# RNA polymerase sigma-70 minibinder: notes on the interface

The target is a bacterial RNA polymerase sigma-70 subunit, or possibly one domain of it. Sigma factors guide the polymerase to promoters.

Target sequence: MSIKTKEELFEEVYTDYRLRIYRICYGYIYEKEQVEDLFQEIMINIWNSLDKFKGDSSIGTWTYKVAVNTALLYNRNTKQYKKIRWAANEINTFAAFSNPNDKIQMESRLNHLGRSISELDKQDRLIISLILEGQTYEQVAEIVGITTNYVGVKVTRIKKQLYELLKKYSNE

Starting design, a 66-residue minibinder: DIEMEIVEEGGRLRPTLRFRFQGEPYRWVREADANDPEDPEDARHALFVIAFAVRVLITFNLEPFQ

Co-folded model of the target and the binder:
Amino acid sequence: MSIKTKEELFEEVYTDYRLRIYRICYGYIYEKEQVEDLFQEIMINIWNSLDKFKGDSSIGTWTYKVAVNTALLYNRNTKQYKKIRWAANEINTFAAFSNPNDKIQMESRLNHLGRSISELDKQDRLIISLILEGQTYEQVAEIVGITTNYVGVKVTRIKKQLYELLKKYSNE
Amino acid sequence: DIEMEIVEEGGRLRPTLRFRFQGEPYRWVREADANDPEDPEDARHALFVIAFAVRVLITFNLEPFQ
């Protein structure tokens, strides 16, 4: 039987989940310093809660629970989504643009999508992030504390909301 | 899938994202600010922000239409 110290267990979490947690933060909050602040708060809460980890779930599920709960309670004002521009002088955009306007449309669409995501309900943004990290609907349900069927309802609603927001912003 | 890298060219950082959507390849490179040497931390920030939107686009297949 392998017995791990708190320090060893934290190192495994950091190694295995650091980038996943960063990606969740970037889906939730967009200002660089607030992302770092939220990330640090999550890592502190993981450390402080490791003594309570009993193995009732996987360490990954537990880690995501701590991250999601920390993000939901994060109380600093979030900044609006800022437009991100593609490089104007990139001539080697391969095959993707047989029409010169396709580059402009994709850039515009990605920025509208980023804005649309930022306007979703906070829990819904975290549900998106967990799905992007490869969690099944059952795992998402366990992490956020809702039923698996309700995760399905929320995902369907999120897709519809994103589509409607993208349509709205494409019209100005 | 999605490839992210920060390439150094001529002493400048070029955060680059490559992906495919509906069979078509796309390449995003961060717009350079005039006279502004790029902090590696800012380069990573830009990559993660745009990559999240791309991951949503692909995962939910939000394009195309009409």
């Amino acid at each position: 039987m392998s017995i791990k110290t708190k320090e060893e267990l934290f190192e495994e979490v950091y190694t295995d989940y650091r980038l996943r947690i960063y990606r969740i933060c970037y889906g939730y909050i967009y200002e660089k310093e607030q992302v770092e602040d939220l990330f640090q708060e999550i890592m502190i809460n993981i450390w402080n809660s490791l003594d309570k980890f009993k193995g009732d779930s996987s360490i990954g599920t537990w880690t995501y629970k701590v991250a999601v709960n920390t993000a939901l309670l994060y109380n600093r004002n979030t900044k609006q989504y800022k437009k991100i521009r593609w490089a104007a002088n990139e001539i080697n955009t391969f095959a993707a643009f047989s029409n010169p306007n396709d580059k402009i449309q994709m850039e515009s669409r990605l920025n509208h999508l980023g804005r649309s995501i930022s306007e979703l309900d906070k829990q819904d943004r975290l549900i998106i992030s967990l799905i992007l990290e490869g969690q099944t609907y059952e795992q998402v349900a366990e992490i956020v504390g809702i039923t698996t069927n309700y995760v399905g309802v929320k995902v369907t609603r999120i897709k519809k909301q994103l589509y409607e927001l993208l349509k709205k912003y494409s019209n100005e | 899938d999605i490839e992210m890298e920060i390439v150094e060219e001529g002493g400048r950082l070029r955060p680059t994202l490559r992906f495919r959507f509906q069979g078509e390849p796309y390449r995003w490179v961060r717009e350079a600010d005039a006279n502004d040497p790029e902090d590696p931390e800012d380069a990573r920030h830009a990559l993660f922000v745009i990559a999240f939107a791309v991951r949503v686009l692909i995962t939910f297949n939000l394009e195309p239409f009409q």

Every structure and outcome here was computed by a structure prediction model; none has been checked at the bench.

## How the starting design sat

The binder laid one long helix across the target's helices, with a strand and a C-terminal tail to either side. In the helix, the binder's Phe52 sat among the target's Gly27, Ile117, Ile128 and Leu132. Charged and polar side chains worked around it: Asp42 formed a salt bridge with the target's Lys32, His45 hydrogen-bonded to the backbone of Tyr30, and Arg55 paired with Glu133. On the strand, the binder's Tyr26 met Phe97 and Met106, and Trp28 met Trp86. In the tail, the backbone of Leu62 hydrogen-bonded to the target's Arg109.

## Strand positions 19 and 27

In this binder, tryptophan in place of Phe19 and valine in place of Arg27 were together predicted to boost binding, and the pair became the best design so far. Phe19 had made only light contact with the target's Leu110; Trp19 lay firmly against Met106 and Leu110. Arg27 had brushed Asn92, Thr93 and Phe94, and Val27 held no steady contact. The larger aromatic surface at 19 probably suited that greasy patch, though the round did not separate the two mutations.

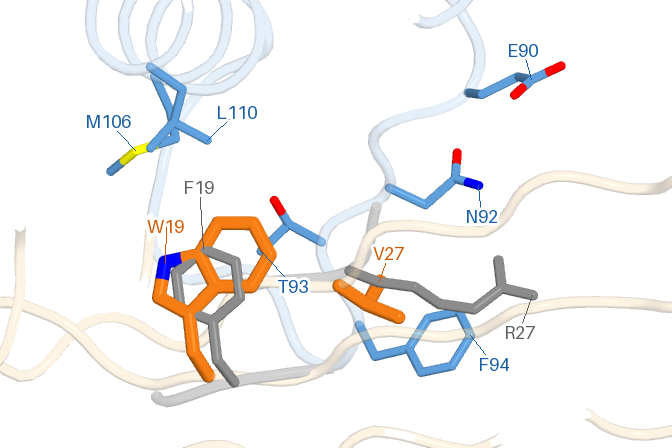
Close-up of tryptophan in place of Phe19 and valine in place of Arg27 (old side chains gray, new ones orange, target residues blue), with the target's Asn92, Phe94, Met106 and Leu110 among those drawn. Dashes in these pictures mark polar contacts in a single prediction; the text follows the consensus of the predictions, so the two can differ.

## The helix's polar edge and the tail

With tryptophan in place of Asp42, valine in place of His45 and glutamine in place of Phe60, the binder was predicted to fall far behind the best design so far, which was kept. Asp42 had paired with the target's Lys32, His45 had hydrogen-bonded to Tyr26 and to the backbone of Tyr30, and Phe60 had rested on Ile128 and Lys159. The model could not place the variant with confidence, so its new contacts can't be read. Losing a charge partner for Lys32 may have contributed, but the three mutations were not tested apart.

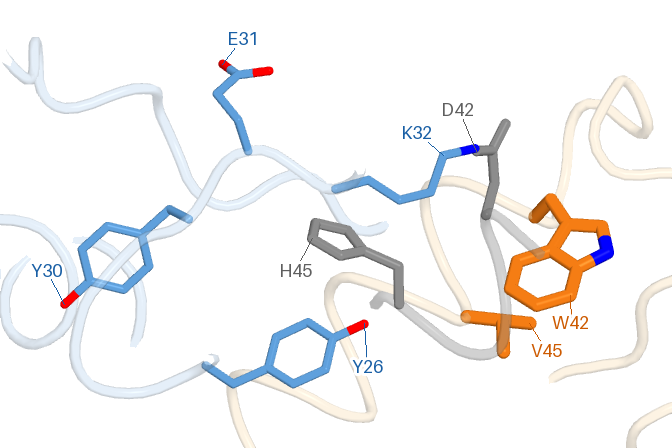
Close-up of tryptophan in place of Asp42 and valine in place of His45, laid onto the earlier design's pose, with the target's Tyr26, Tyr30, Glu31 and Lys32.

The next round looked at isoleucine in place of Glu24 and aspartate in place of Glu63. Predicted call: about the same binding, so the best design so far stayed as it was. Glu24 had no steady contact, and Ile24 only grazed the target's Asp102. Glu63 had lightly touched Tyr163; Asp63 formed a salt bridge with Arg109. Meanwhile the binder's Pro64 moved from Arg109 to Lys167, and Phe65 reached Ser170. The new charge pair was perhaps offset by Pro64 leaving Arg109.

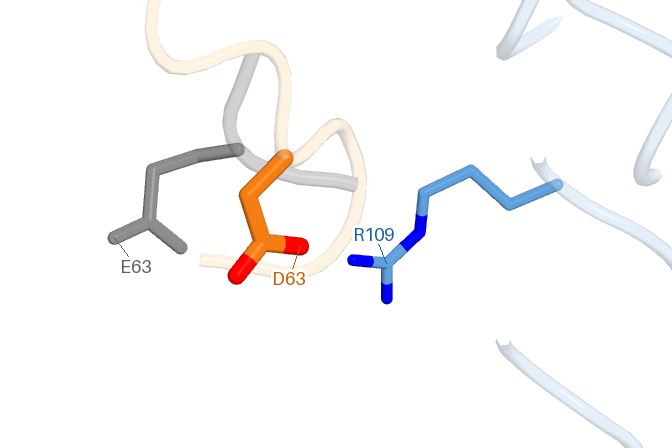
Close-up of aspartate in place of Glu63, with the target's Arg109.

## Strand 3 and the helix face

In this binder, phenylalanine in place of Glu24, asparagine in place of Val27 and proline in place of Thr59 were together predicted to reduce binding severely, and were not carried forward. Before the change, neither Glu24 nor Val27 had a steady contact, while Thr59 rested on the target's Leu132. The variant had no reliable predicted placement. Proline inside a helix tends to disrupt it, which makes position 59 a reasonable suspect, but no more than that.

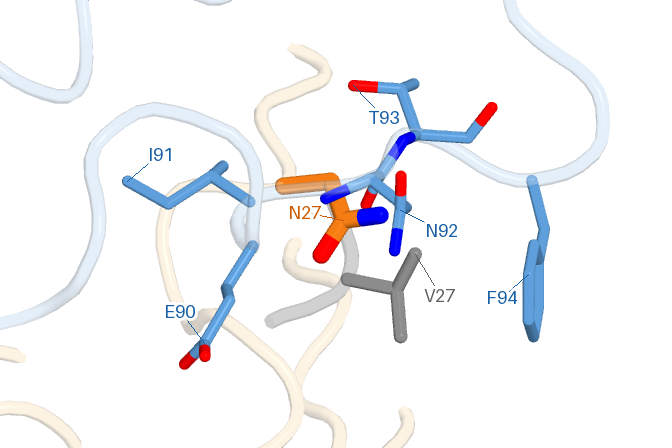
Close-up of asparagine in place of Val27, laid onto the earlier design's pose, with the target's Glu90, Ile91, Asn92, Thr93 and Phe94.

With isoleucine in place of Val49, methionine in place of Val56 and isoleucine in place of Leu57, the binder was predicted to underperform the best design so far, which stood. Ile49 kept the target's Tyr26 and added Ile84. Met56 kept Ile117 but traded Leu113 for Ile128 and Leu132. Ile57 kept Leu113 but lost Met106 and Arg109. The whole pose shifted, and the binder's Leu62 came away from Leu162. All three swaps stayed greasy, so the fit of the side chains, rather than their polarity, was probably the problem.

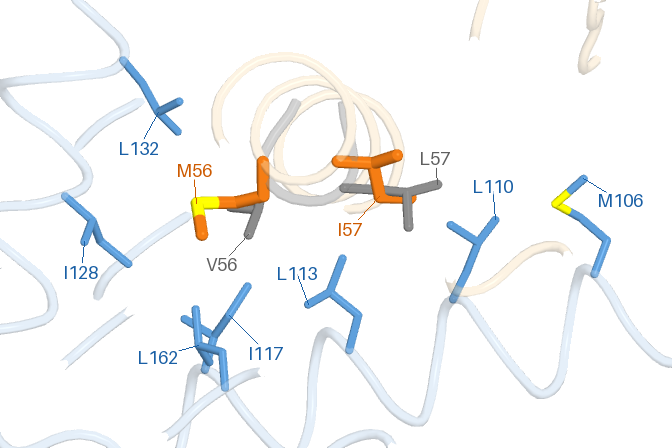
Close-up of methionine in place of Val56 and isoleucine in place of Leu57, with the target's Met106, Leu113, Ile117, Ile128 and Leu132 among those drawn.

The next round looked at serine in place of Val29 and threonine in place of Ala46. Predicted call: binding about unchanged, and the best design so far was kept. Val29 had no steady contact and Ser29 only grazed the target's Thr93; position 46 had none before or after. Elsewhere, the binder's Phe65 gained Ser170 and Ile50 lost Leu110. With so little contact at either mutated position, there was probably little to lose.

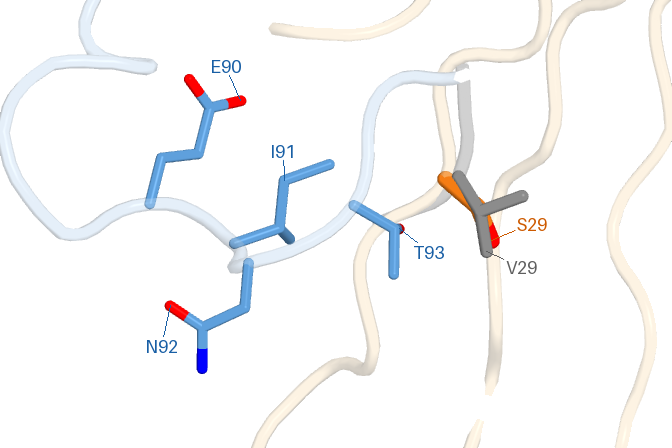
Close-up of serine in place of Val29, with the target's Glu90, Ile91, Asn92 and Thr93.

In this binder, phenylalanine in place of Trp28 and methionine in place of Val49 were together predicted to reduce binding, so neither was kept. Locally, contacts grew: Phe28 rested on the target's Trp86, where Trp28 had only brushed Glu90 and Ile91, and Met49 kept Tyr26 while adding Tyr30, Tyr81 and Ile84. Elsewhere, the binder's Trp19 lost Met106, Phe48 lost Arg23 and Ile50 lost Leu110. The contacts do not settle why the balance was unfavorable.

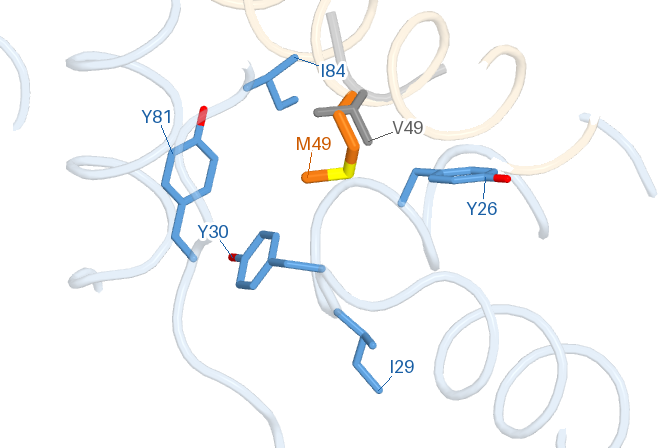
Close-up of methionine in place of Val49, with the target's Tyr26, Ile29, Tyr30, Tyr81 and Ile84.

## The middle of the helix and position 24

With arginine in place of Glu24, glutamate in place of Phe48 and leucine in place of Ala53, the binder was predicted to outperform the best design so far, and took its place. Arg24 formed a salt bridge with the target's Asp102, where Glu24 had no steady contact. Leu53 settled against Leu110 and Leu113, which Ala53 had only skimmed. Glu48 kept Tyr26 but gave up Tyr22 and Arg23. Opposite charge at 24 and added greasy bulk at 53 plausibly helped, though the round could not apportion the gain.

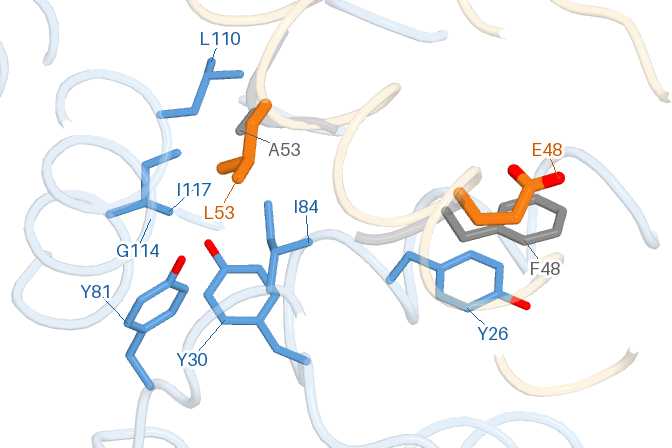
Close-up of leucine in place of Ala53 and glutamate in place of Phe48, with the target's Tyr26, Tyr30, Ile84 and Leu110 among those drawn.

The next round looked at phenylalanine in place of Glu48 and glycine in place of Pro64. Predicted call: about the same binding, with the best design so far unchanged. Both Glu48 and Phe48 lay against the target's Tyr26, and position 64 had no steady contact either way. Keeping the Tyr26 contact may be why the swap at 48 mattered so little.

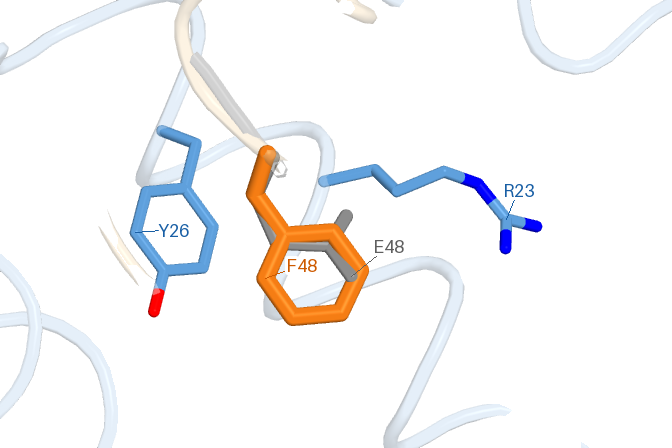
Close-up of phenylalanine in place of Glu48, with the target's Arg23 and Tyr26.

In this binder, threonine in place of Val27 and alanine in place of Leu53 were together predicted to reduce binding, and the best design so far stood. Leu53 had rested on the target's Leu110 and Leu113; the smaller Ala53 lost both and touched Trp86 instead. Val27 had grazed Phe94, while Thr27 grazed Ala95, Ala96 and Phe97. The binder's Phe52 also lost Tyr30. The lost bulk at 53 is the likelier cause, though Thr27 was not tested alone.

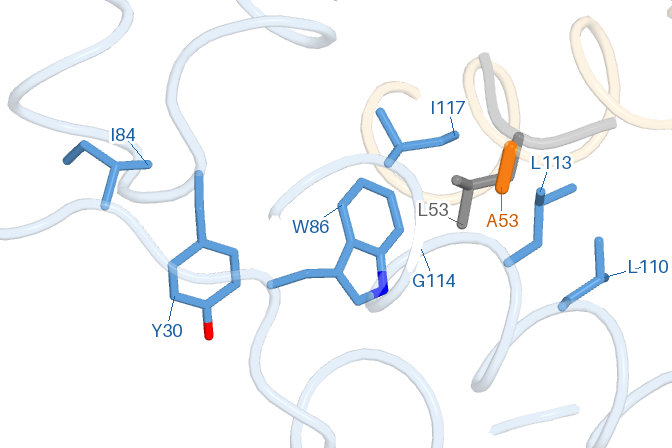
Close-up of alanine in place of Leu53, with the target's Tyr30, Ile84, Trp86, Leu110 and Leu113 among those drawn.

With serine in place of Glu41, valine in place of Ile50 and threonine in place of Val56, the binder was predicted to match the best design so far, which was retained. Ser41 hydrogen-bonded to the target's Lys32, which Glu41 had only grazed. Val50 moved to Ile91 from a light touch on Leu110. Thr56 kept Leu113 and Ile117, probably because threonine is close to valine in size.

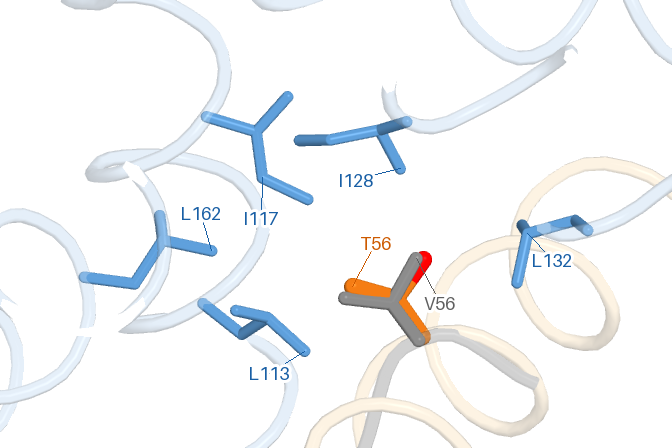
Close-up of threonine in place of Val56, with the target's Leu113, Ile117, Ile128, Leu132 and Leu162.

## The helix core, its flank and its start

The next round looked at glutamate in place of Val54 and isoleucine in place of Leu57. Predicted call: much weaker binding, so the best design so far was kept. Glu54 still lay against the target's Leu110, as Val54 had, while Ile57 swapped Met106 for Leu113. The binder's Arg24 lost its salt bridge with Asp102, and Tyr26 lost Met106. A charged side chain against greasy Leu110 was probably unfavorable, but the share owed to position 57 is unknown.

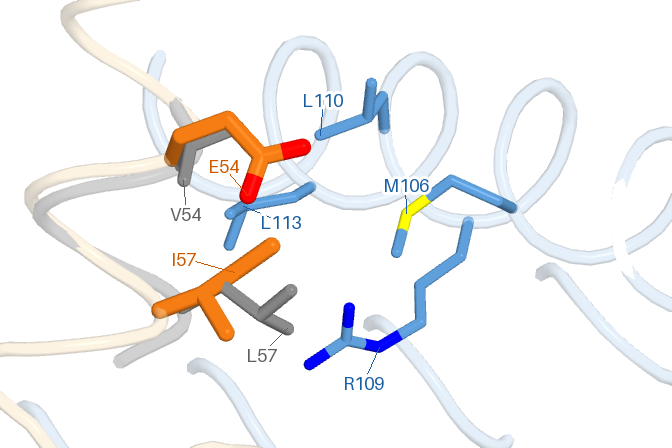
Close-up of glutamate in place of Val54 and isoleucine in place of Leu57, with the target's Met106, Arg109, Leu110 and Leu113.

In this binder, asparagine in place of Arg24 and phenylalanine in place of Glu48 were together predicted to leave binding about the same, so the best design so far did not change. Asn24 lost the salt bridge with the target's Asp102 and found no steady contact. Phe48 still lay against Tyr26. The binder's Leu62 gained Leu113, while Phe52 lost Tyr30. The salt bridge at 24 was perhaps worth only a little, or its loss was offset elsewhere.

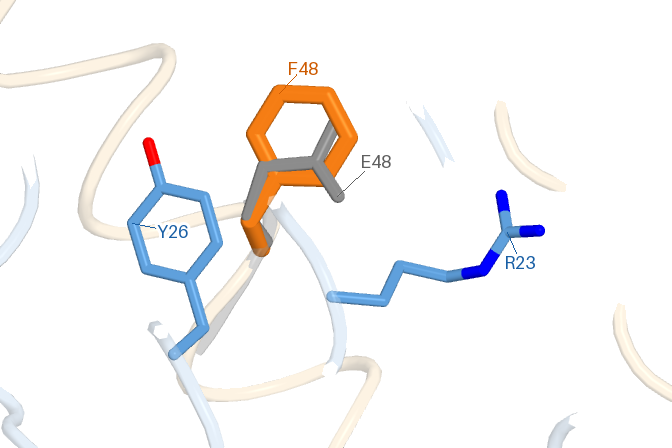
Close-up of phenylalanine in place of Glu48, with the target's Arg23 and Tyr26.

With alanine in place of Pro40 and valine in place of Ile50, the binder was predicted to outperform the best design so far, and replaced it. Position 40 had no steady contact before or after. Val50 rested on the target's Ile84, where Ile50 had only touched Leu110, and the binder's Phe65 gained Lys167. These modest contact changes do not fully explain the gain, and the two mutations were not separated.

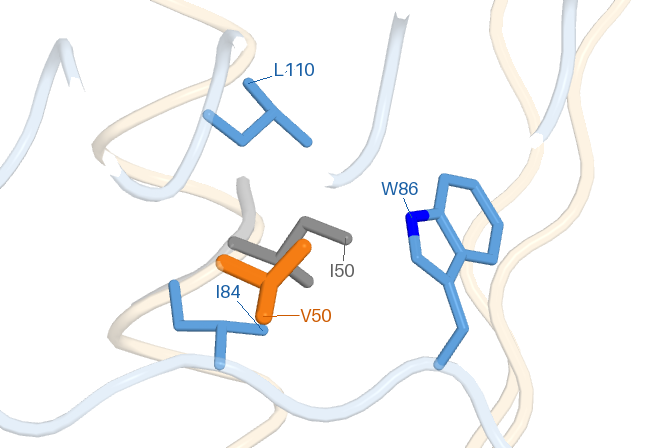
Close-up of valine in place of Ile50, with the target's Ile84, Trp86 and Leu110.

The next round looked at histidine in place of both Arg55 and Phe60. Predicted call: far weaker binding, and the best design so far was kept. Arg55 had formed a salt bridge with the target's Glu133 and hydrogen-bonded to the backbone of Leu132, despite sitting near the like-charged Arg23. Phe60 had rested on Ile128 and Lys159. The variant's placement was too uncertain to read. Histidine is smaller than arginine and carries less positive charge, so it was probably a poorer partner for Glu133.

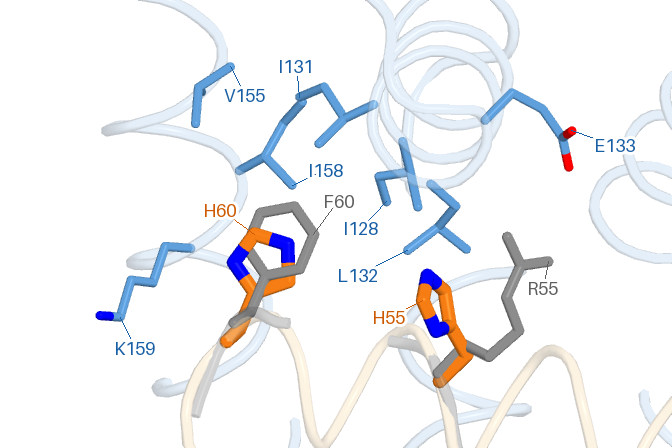
Close-up of histidine in place of Arg55 and Phe60, laid onto the earlier design's pose, with the target's Ile128, Leu132, Glu133 and Lys159 among those drawn.

In this binder, aspartate in place of Val29, tryptophan in place of Val56 and tryptophan in place of Leu62 were together predicted to reduce binding severely, and were dropped. Trp56 kept the target's Leu113 and Ile117 and added Ile128, Leu132 and Leu162. Trp62 gained Lys159 but lost Leu113 and the backbone hydrogen bond to Arg109. Asp29 made only light contacts. The pose shifted, and the binder's Trp28 left Trp86 for Phe94. The two bulky side chains may have forced that shift, despite their added contacts.

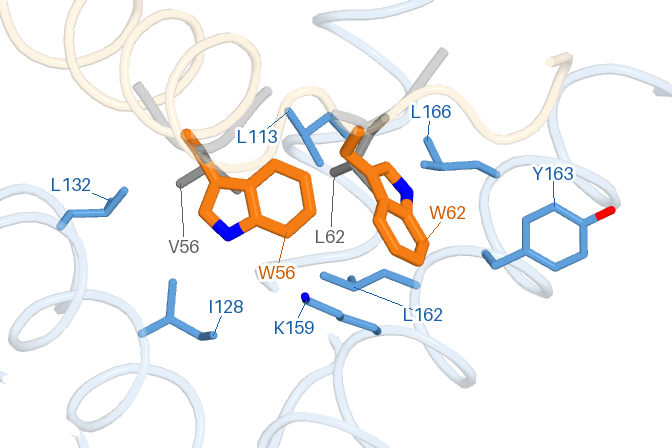
Close-up of tryptophan in place of Val56 and Leu62, with the target's Leu113, Ile128, Leu132, Lys159 and Leu162 among those drawn.

## The overall best design

The overall best was the design with Ala40 and Val50, which also carried Trp19, Arg24, Val27, Glu48 and Leu53. It was predicted to bind far better than the starting design.

Final design: DIEMEIVEEGGRLRPTLRWRFQGRPYVWVREADANDPEDAEDARHALEVVAFLVRVLITFNLEPFQ

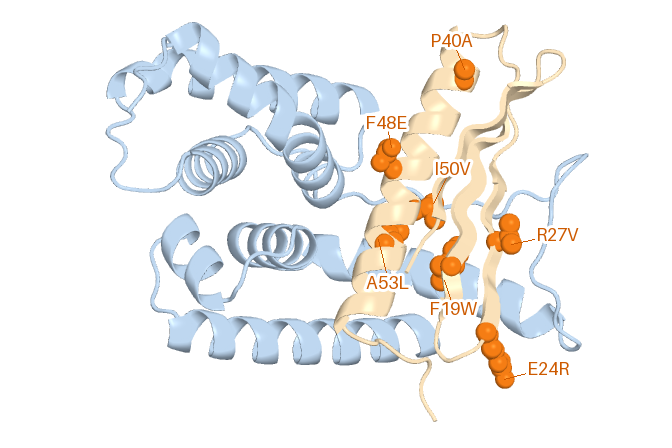
The whole final complex, with the target in pale blue, the binder in pale orange, and the side chains that differ from the start as orange spheres.

## What this target wants from a binder

The predictions favored a greasy helix face with charged and polar side chains around it. Leucine suited position 53, against the target's Leu110 and Leu113; alanine there appeared only in weaker designs. Position 56 accepted valine or threonine, but methionine and tryptophan came in losing combinations. Leucine at 57 and valine at 54 looked like the safer choices, since isoleucine at 57 lost ground in two combinations and glutamate at 54 in one. Phenylalanine at 60 was best left alone: glutamine and histidine both appeared in designs that fell far behind.

Around that face, the predictions favored keeping Asp42 for Lys32, His45 for Tyr30 and Arg55 for Glu133, though each was replaced only alongside other mutations. On the strand, Trp19 offered broad aromatic contact with Met106 and Leu110. Arginine at 24 could pair with Asp102, but was not clearly essential. Position 48 accepted glutamate or phenylalanine, provided Tyr26 stayed covered.

The things to avoid were proline within the helix, charge against Leu110, and oversized side chains at 56 and 62, all with the caution that they were tested in combination. More contacts did not reliably mean a better prediction; keeping the overall pose mattered too.